Side-chain choices for an antibody Fv against FliS

An aspartate on a helix of the flagellar biosynthesis protein FliS marks this site: in the starting Fv, both the heavy and light chains reach it with an arginine. All structures and binding changes here are computational predictions, not lab measurements.

Target sequence: MIYDKYKEDTIYSMTPVELLLLLYDECMKDLRKADIALQDQDNTAFEEYIGKALKIIRYLIKTLDMSVPISKDLRRLYDYLIYDLSKIRAGGNRKADEIPKLIEIIQNLRDGFEGASMQVKDEHIVQTASVVG

Starting Fv: VH: QITLKESGPTLVKPTQTLTLTCTFSGFSLSDPTAKVSWIRQPPGKALEWLASIGALPYRLNNPSLKSRLTVTKDTSKNQVVLTMTNMDPVDTATYYCARLERVSGRFLLFSIWGQGTLVTVSS VL: DIQMTQSPSSLSTSVGDRVTITCRASQDISNYLAWYQQKPGKAPKLLIYAADNLESGVASRFSGSGSGTDFTFTISSLQPEDVATYFCQQGDRRPLTFGQGTKLEIK

Here is the predicted structure of the unmutated complex.
């Protein structure tokens, strides 16, 4: 998935935080496309984009380091996303605000990790943010 | 409907730690989109954003205050707690908690505010 | 950090008059601007979001306009209950920042 969209050199030069933020951005992009496809009653595109979003979230779960304290909370949130997206995929049409609400959850995750990374950089001694995966 | 109420001491001495509690009603902090901010207003001065907390990892402090601020939440009590260390007379202000909401993609605003609590820092 | 500059800092005018308050951002914030009303001794109240959208339950005499760096808040016909401090807030980037406020009084 990620390698299909980006040159290999670009991915290997990313910090763990940069890669995490990219994955969140790609997941939200796929969900926005899925939401449009759902509104257009384009089931083939809907299945494609929901599937792409689910693959990203499953990758995030697979790469979690469960020895890091925040990972338990992240795992619960990722499990919720998988559960709700799978229901939407199986049920067809849903409430108009269901996919947008899930996008907001991912945006909040992105904002949190981006903010933590910037706070560490603003201190004179740089410590790697506690990033899972 | 949705209300917020700040509680805590109204007078602290310099160097002491301030602890304020914000209690939500009509909205659950267990909602994964829930976000709360602390904002203060020194007498006669502009409002200043202090910190925001939501579902982990959403926990962000104003860089100008750095490690002085800690924000935690207790979803079972529907409460958010602000701790601010090493208080100084310049920290005298009315402290508010507010519901932080995202609108239209990335726009952040404060939809509902508590009544505020004046905290005076003096010897 | 994005600095928000409000003008004027205080204003005294008559019931029925048109009131205009301006807010300038130090950088382009698109339309990510909110306006708040704070009456003496009370909590701030959201009036306008996204520069020109009136919050539900807010009187139609209040309006906003602008984008980018220059924004305007207007009260079309001042009422006695509008005595308050008004301030803008940018919500584009952290730290979230506020204008210094405009204290509105009636002559």
């Amino acid at each position: 998935m990620i390698y299909d969209k980006y040159k290999e050199d670009t991915i290997y030069s990313m910090t763990p935080v940069e890669l995490l933020l990219l994955l969140y951005d790609e997941c939200m992009k796929d969900l926005r496309k899925a939401d449009i496809a759902l509104q257009d009653q384009d089931n083939t595109a809907f299945e494609e984009y929901i599937g792409k979003a689910l693959k990203i979230i499953r990758y995030l779960i697979k790469t979690l380091d469960m020895s890091v304290p925040i990972s338990k909370d992240l795992r619960r949130l990722y499990d919720y996303l998988i559960y709700d997206l799978s229901k939407i995929r199986a049920g067809g049409n849903r409430k108009a605000d269901e996919i947008p609400k899930l996008i907001e959850i991912i945006q909040n995750l992105r904002d949190g990790f981006e903010g933590a990374s910037m706070q560490v950089k603003d201190e004179h001694i740089v410590q790697t943010a506690s990033v899972v995966g | 409907q949705i209300t917020l109420k700040e509680s805590g001491p109204t007078l602290v001495k310099p160097t002491q730690t301030l602890t304020l509690t914000c209690t939500f009603s009509g909205f659950s902090l267990s909602d994964p989109t829930a976000k709360v901010s602390w904002i203060r207003q020194p007498p006669g001065k502009a409002l200043e954003w202090l910190a925001s907390i939501g579902a982990l990892p959403y926990r962000l402090n104003n860089p100008s205050l750095k490690s002085r601020l800690t924000v935690t939440k207790d979803t079972s009590k529907n409460q958010v707690v602000l701790t601010m260390t090493n208080m100084d007379p310049v920290d005298t202000a009315t402290y508010y908690c507010a519901r932080l909401e995202r609108v239209s993609g990335r726009f952040l605003l404060f939809s509902i505010w508590g009544q505020g609590t004046l905290v005076t820092v003096s010897s | 950090d994005i600095q928000m500059t409000q003008s004027p800092s205080s204003l005294s005018t008559s019931v029925g008059d048109r009131v205009t308050i301006t807010c300038r951002a130090s950088q382009d914030i698109s339309n990510y601007l909110a306006w708040y009303q704070q009456k003496p001794g009370k909590a701030p109240k959201l009036l306008i979001y996204a520069a020109d959208n009136l919050e539900s339950g807010v009187a139609s005499r209040f309006s906003g306009s602008g984008s980018g760096t220059d924004f305007t808040f207007t009260i079309s016909s001042l009422q006695p209950e509008d005595v308050a401090t008004y301030f803008c807030q940018q919500g584009d980037r952290r730290p979230l920042t506020f204008g210094q406020g405009t204290k509105l009084e009636i002559k």

H: and L: mark the binder's heavy and light chains, and target residues have no prefix. Numbering runs sequentially along each chain, with no antibody scheme.

The aspartate is D111, which forms salt bridges with H:R102 in CDR-H3 and L:R94 in CDR-L3. CDR-H1 lies against K101, E104, I105 and N108, while CDR-H2 covers a patch that includes I70, L109, G112 and F113. Each round is built on and compared with the parent sequence, meaning the best design so far.

Round 1 is the binder carrying H:Y58H in CDR-H2, which is predicted to underperform the parent sequence. The tyrosine rests against N108 and D111, whereas the histidine variant cannot be placed reliably. The smaller, more polar ring may cover that stretch of helix less well. Tyrosine stays.

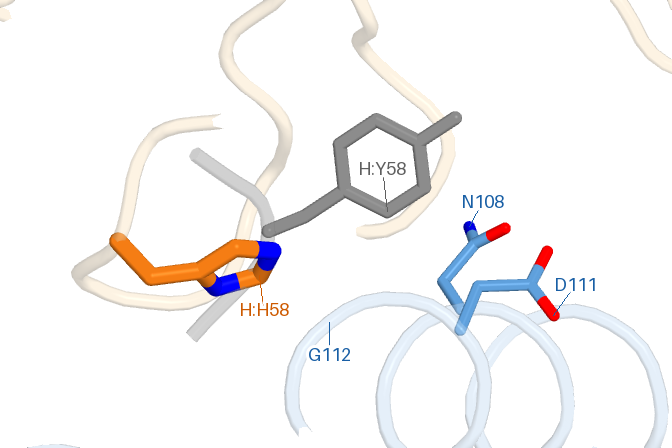
H:Y58H laid onto the parent's pose, with the old side chain gray, the new one orange, and target residues N108, D111 and G112 blue. Each close-up shows one of several predicted models, with close polar atoms joined by dashes; a bond that most other predictions lack is treated as absent in the text.

Round 2 makes H:P57I in CDR-H2, and versus the parent sequence it is predicted to bind far better. Proline touches L109, G112 and F113; isoleucine keeps G112 and F113 and trades L109 for I70. Elsewhere, H:L56 reaches L77, H:P32 gains a backbone hydrogen bond to N108, and H:T33 loses K101. Glycine leaves room on a helix surface, and isoleucine plausibly fills this nonpolar space more fully. The mutation is carried forward.

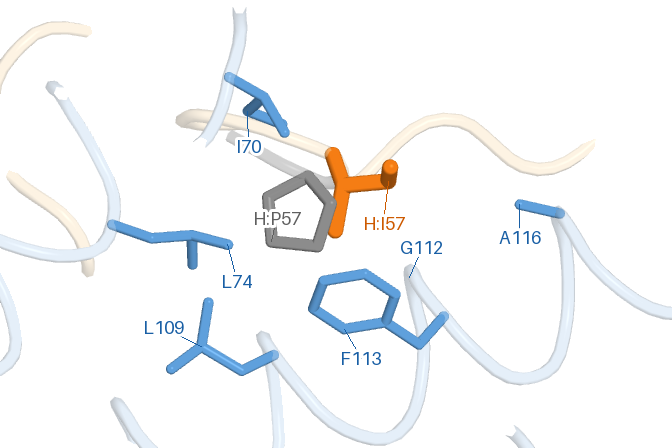
H:P57I among target residues I70, L109, G112 and F113.

With H:I57L in round 3, computed binding comes out far weaker than for the parent sequence. The isoleucine's fit against I70, G112 and F113 gives way to an uncertain pose. Leucine has the same atoms but branches one carbon farther out, which suggests that shape matters here as well as hydrophobicity.

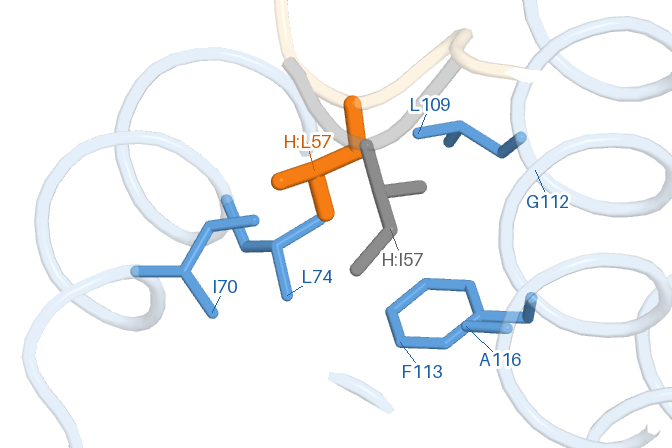
H:I57L superimposed on the parent's pose, near target I70, G112 and F113.

Round 4 pairs H:Y58S with H:G105S in CDR-H3, and this binder is expected to fall far short of the parent sequence. Beforehand, the tyrosine covers N108 and D111 and the glycine only grazes Q107; afterwards, there is no dependable pose. Losing the ring is a plausible cause, in line with round 1, but the two mutations cannot be separated.

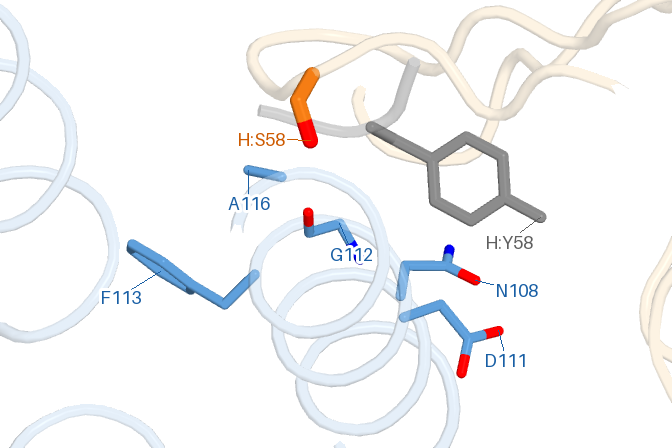
H:Y58S laid onto the parent's pose, beside target N108, D111 and G112.

Round 5 tries H:L56W in CDR-H2, which is modelled as binding far worse than the parent sequence. The leucine lies against D73 and L77, and the tryptophan variant finds no convincing placement. A large, rigid indole may simply be too much to fit against this helix.

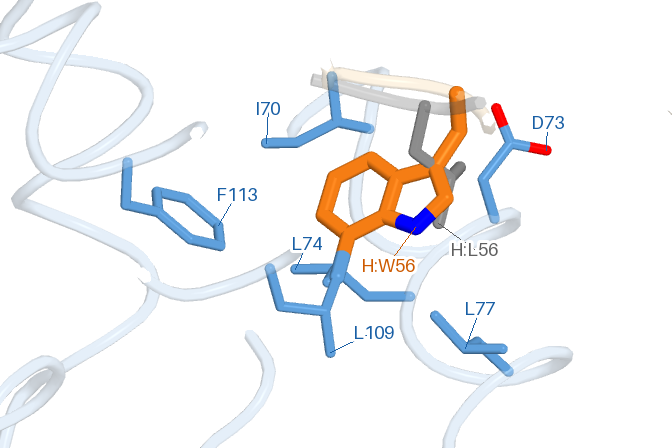
H:L56W with target residues I70, D73, L74 and L77.

With H:L56I and H:I57L together in round 6, predicted binding is far weaker than for the parent sequence. The swap preserves composition while moving the branch points that face D73 and L77 on one side and I70, G112 and F113 on the other. The new contacts cannot be read reliably. Since H:I57L alone already costs a great deal, this says little about H:L56I.

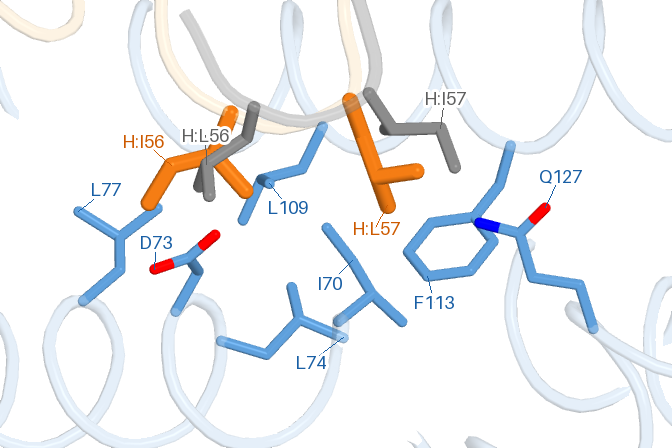
H:L56I and H:I57L near target I70, D73, L77 and F113.

Round 7 is the binder carrying H:L60F in CDR-H2 and H:G105P in CDR-H3, which is predicted to outperform the parent sequence by a wide margin. Leucine touches G115, whereas phenylalanine lies against D111. The proline, like the glycine, only brushes Q107. In CDR-H1, H:D31 gains a salt bridge to K101 and H:T33 picks up K101 and I105, although H:P32 loses its backbone hydrogen bond to N108.

The ring may offer the helix a broader surface, and proline may stiffen its loop, but this round cannot divide the credit. Both mutations join H:P57I in the parent sequence.

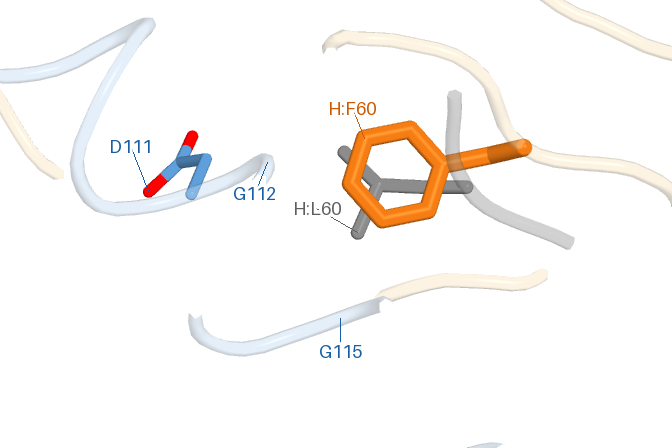
H:L60F beside target D111, G112 and G115.

Round 8 makes H:R102H in CDR-H3, and versus the parent sequence it is expected to bind worse. Arginine runs along E104 and Q107, hydrogen-bonds to N108 and forms a salt bridge with D111. Histidine keeps Q107 and makes a hydrogen bond to D111. H:K35 gains a hydrogen bond to N108 and H:F60 reaches G115, but these apparently do not make up for a shorter, mostly neutral side chain between acidic residues.

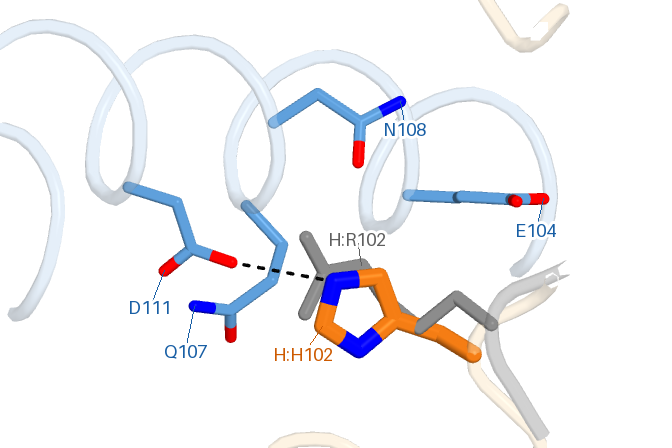
H:R102H facing target E104, Q107, N108 and D111.

With H:F60I in round 9, modelled binding comes out far weaker than for the parent sequence. Either side chain touches D111, so the local contacts do not explain the drop. Farther away, H:D31 loses its salt bridge to K101, and H:T33 loses K101 and I105. These contacts arrived in round 7, so the ring may help seat the Fv at an angle that brings CDR-H1 closer.

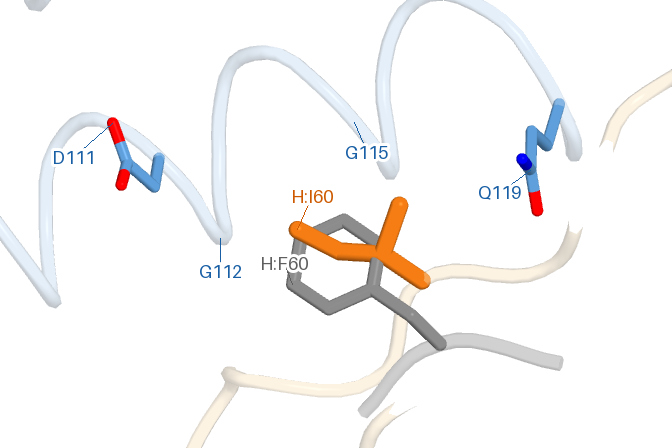
H:F60I with target residues D111, G112, G115 and Q119.

Round 10 gives the binder H:I57Q, which is predicted to underperform the parent sequence badly. The variant has no trustworthy pose to set against isoleucine's contacts with I70, G112 and F113. Burying an amide costs hydrogen bonds to water, and this largely nonpolar patch probably offers little in return.

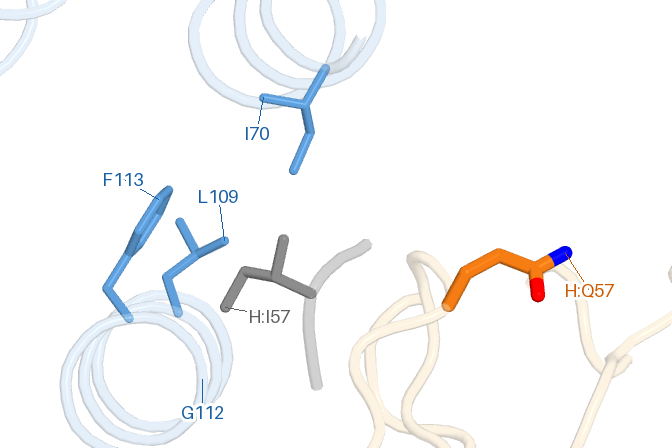
H:I57Q superimposed on the parent's pose, among target I70, L109, G112 and F113.

Round 11 tries H:F60V, which is computed to bind far worse than the parent sequence. Phenylalanine leans on D111, while the valine variant's placement is unresolved. As with isoleucine, a side chain that branches near the backbone seems a poor substitute for the flat ring.

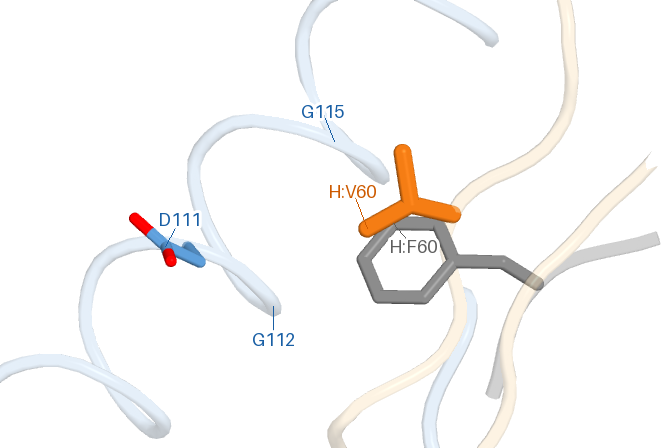
H:F60V next to target D111, G112 and G115.

With H:F60N in round 12, predicted binding is far weaker than for the parent sequence. Asparagine could in principle donate a hydrogen bond to D111, the ring's partner, but no reliable pose emerges. The likely reading is that broad packing matters more here than a polar partner for the aspartate.

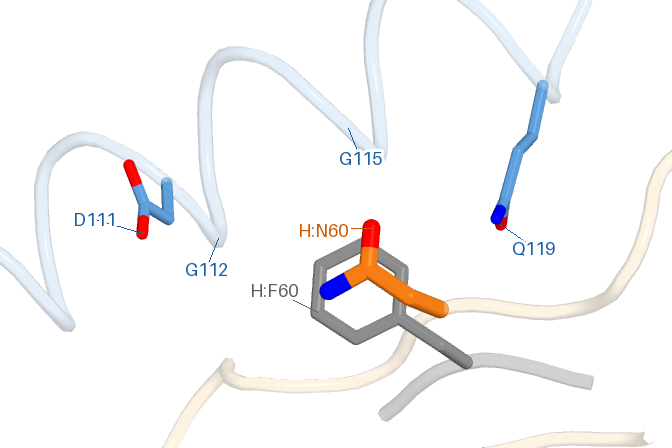
H:F60N near target D111, G112, G115 and Q119.

Round 13 is the binder carrying H:I57P and H:F60L, which is expected to underperform the parent sequence. Proline touches I70, L109, G112 and F113, and leucine returns to G115, leaving D111. H:P32 loses L77 and H:L56 loses L74, which suggests looser packing on that helix.

This variant is the starting Fv plus H:G105P, so isoleucine and phenylalanine are favored as a pair over the original residues. Still, the loss is milder than for the single replacements tried at either position.

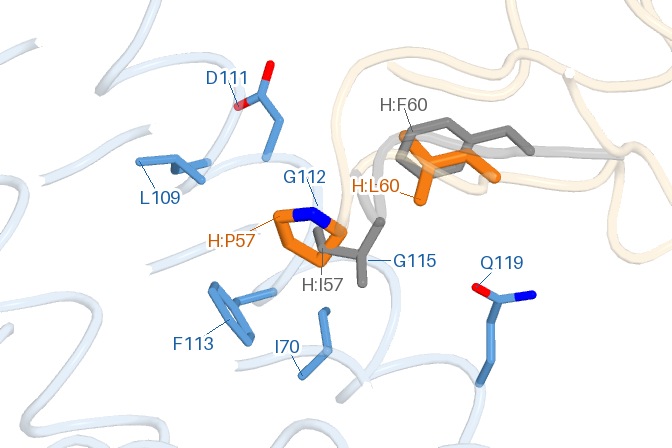
H:I57P and H:F60L with target I70, L109, D111, F113 and G115.

Round 14 combines H:I57M with H:R102S, and versus the parent sequence it is predicted to bind far worse. Methionine keeps isoleucine's partners I70, G112 and F113. Serine only skims E104, Q107 and N108, without arginine's hydrogen bond or its salt bridge to D111. As in round 8, H:K35 gains a hydrogen bond to N108 and H:F60 reaches G115. The contacts point toward the missing arginine, but methionine may contribute too.

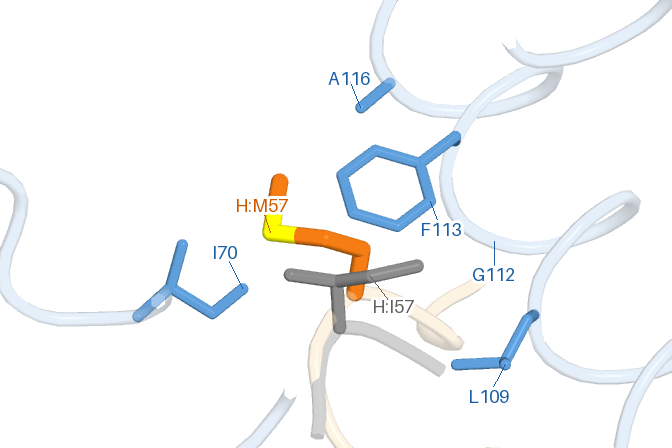
H:I57M among target I70, L109, G112 and F113.

The best design overall is the round 7 variant, carrying H:P57I, H:L60F and H:G105P. It is predicted to bind far better than the starting Fv, and its interface is modelled with confidence.

Final Fv: VH: QITLKESGPTLVKPTQTLTLTCTFSGFSLSDPTAKVSWIRQPPGKALEWLASIGALIYRFNNPSLKSRLTVTKDTSKNQVVLTMTNMDPVDTATYYCARLERVSPRFLLFSIWGQGTLVTVSS VL: DIQMTQSPSSLSTSVGDRVTITCRASQDISNYLAWYQQKPGKAPKLLIYAADNLESGVASRFSGSGSGTDFTFTISSLQPEDVATYFCQQGDRRPLTFGQGTKLEIK

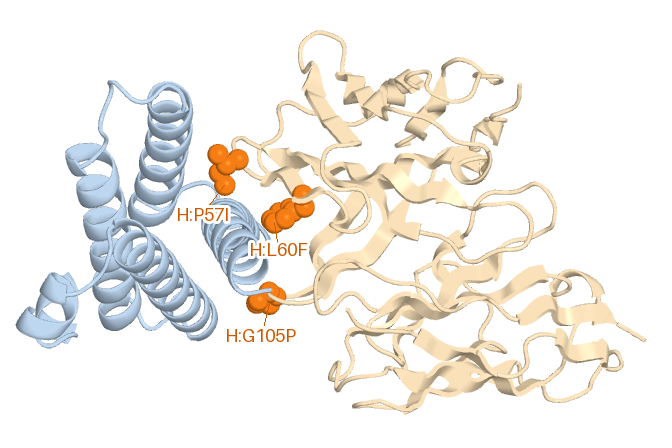
The whole final complex, with the target pale blue, the binder pale orange, and the side chains introduced by H:P57I, H:L60F and H:G105P as orange spheres.

Against this target, the predictions favor a closely fitted, hydrophobic CDR-H2. That means H:I57 over I70, G112 and F113, H:L56 against D73 and L74, H:Y58 on N108 and D111, and H:F60 also on D111. Around that core, the favored design matches charges: H:R102 and L:R94 with D111, H:K35 with E104, and H:D31 with K101. Of these charged residues only H:R102 is varied, and its length and charge appear useful. H:P32 and H:T33 add packing around I105, while the separate value of H:P105 remains unsettled.

The predictions argue against tryptophan in place of H:L56, leucine or a polar amide in place of H:I57, smaller replacements for the rings of H:Y58 and H:F60, and shortening H:R102. Even a swap between isomers can carry a large predicted cost, so match the shape of each side chain as carefully as its chemistry.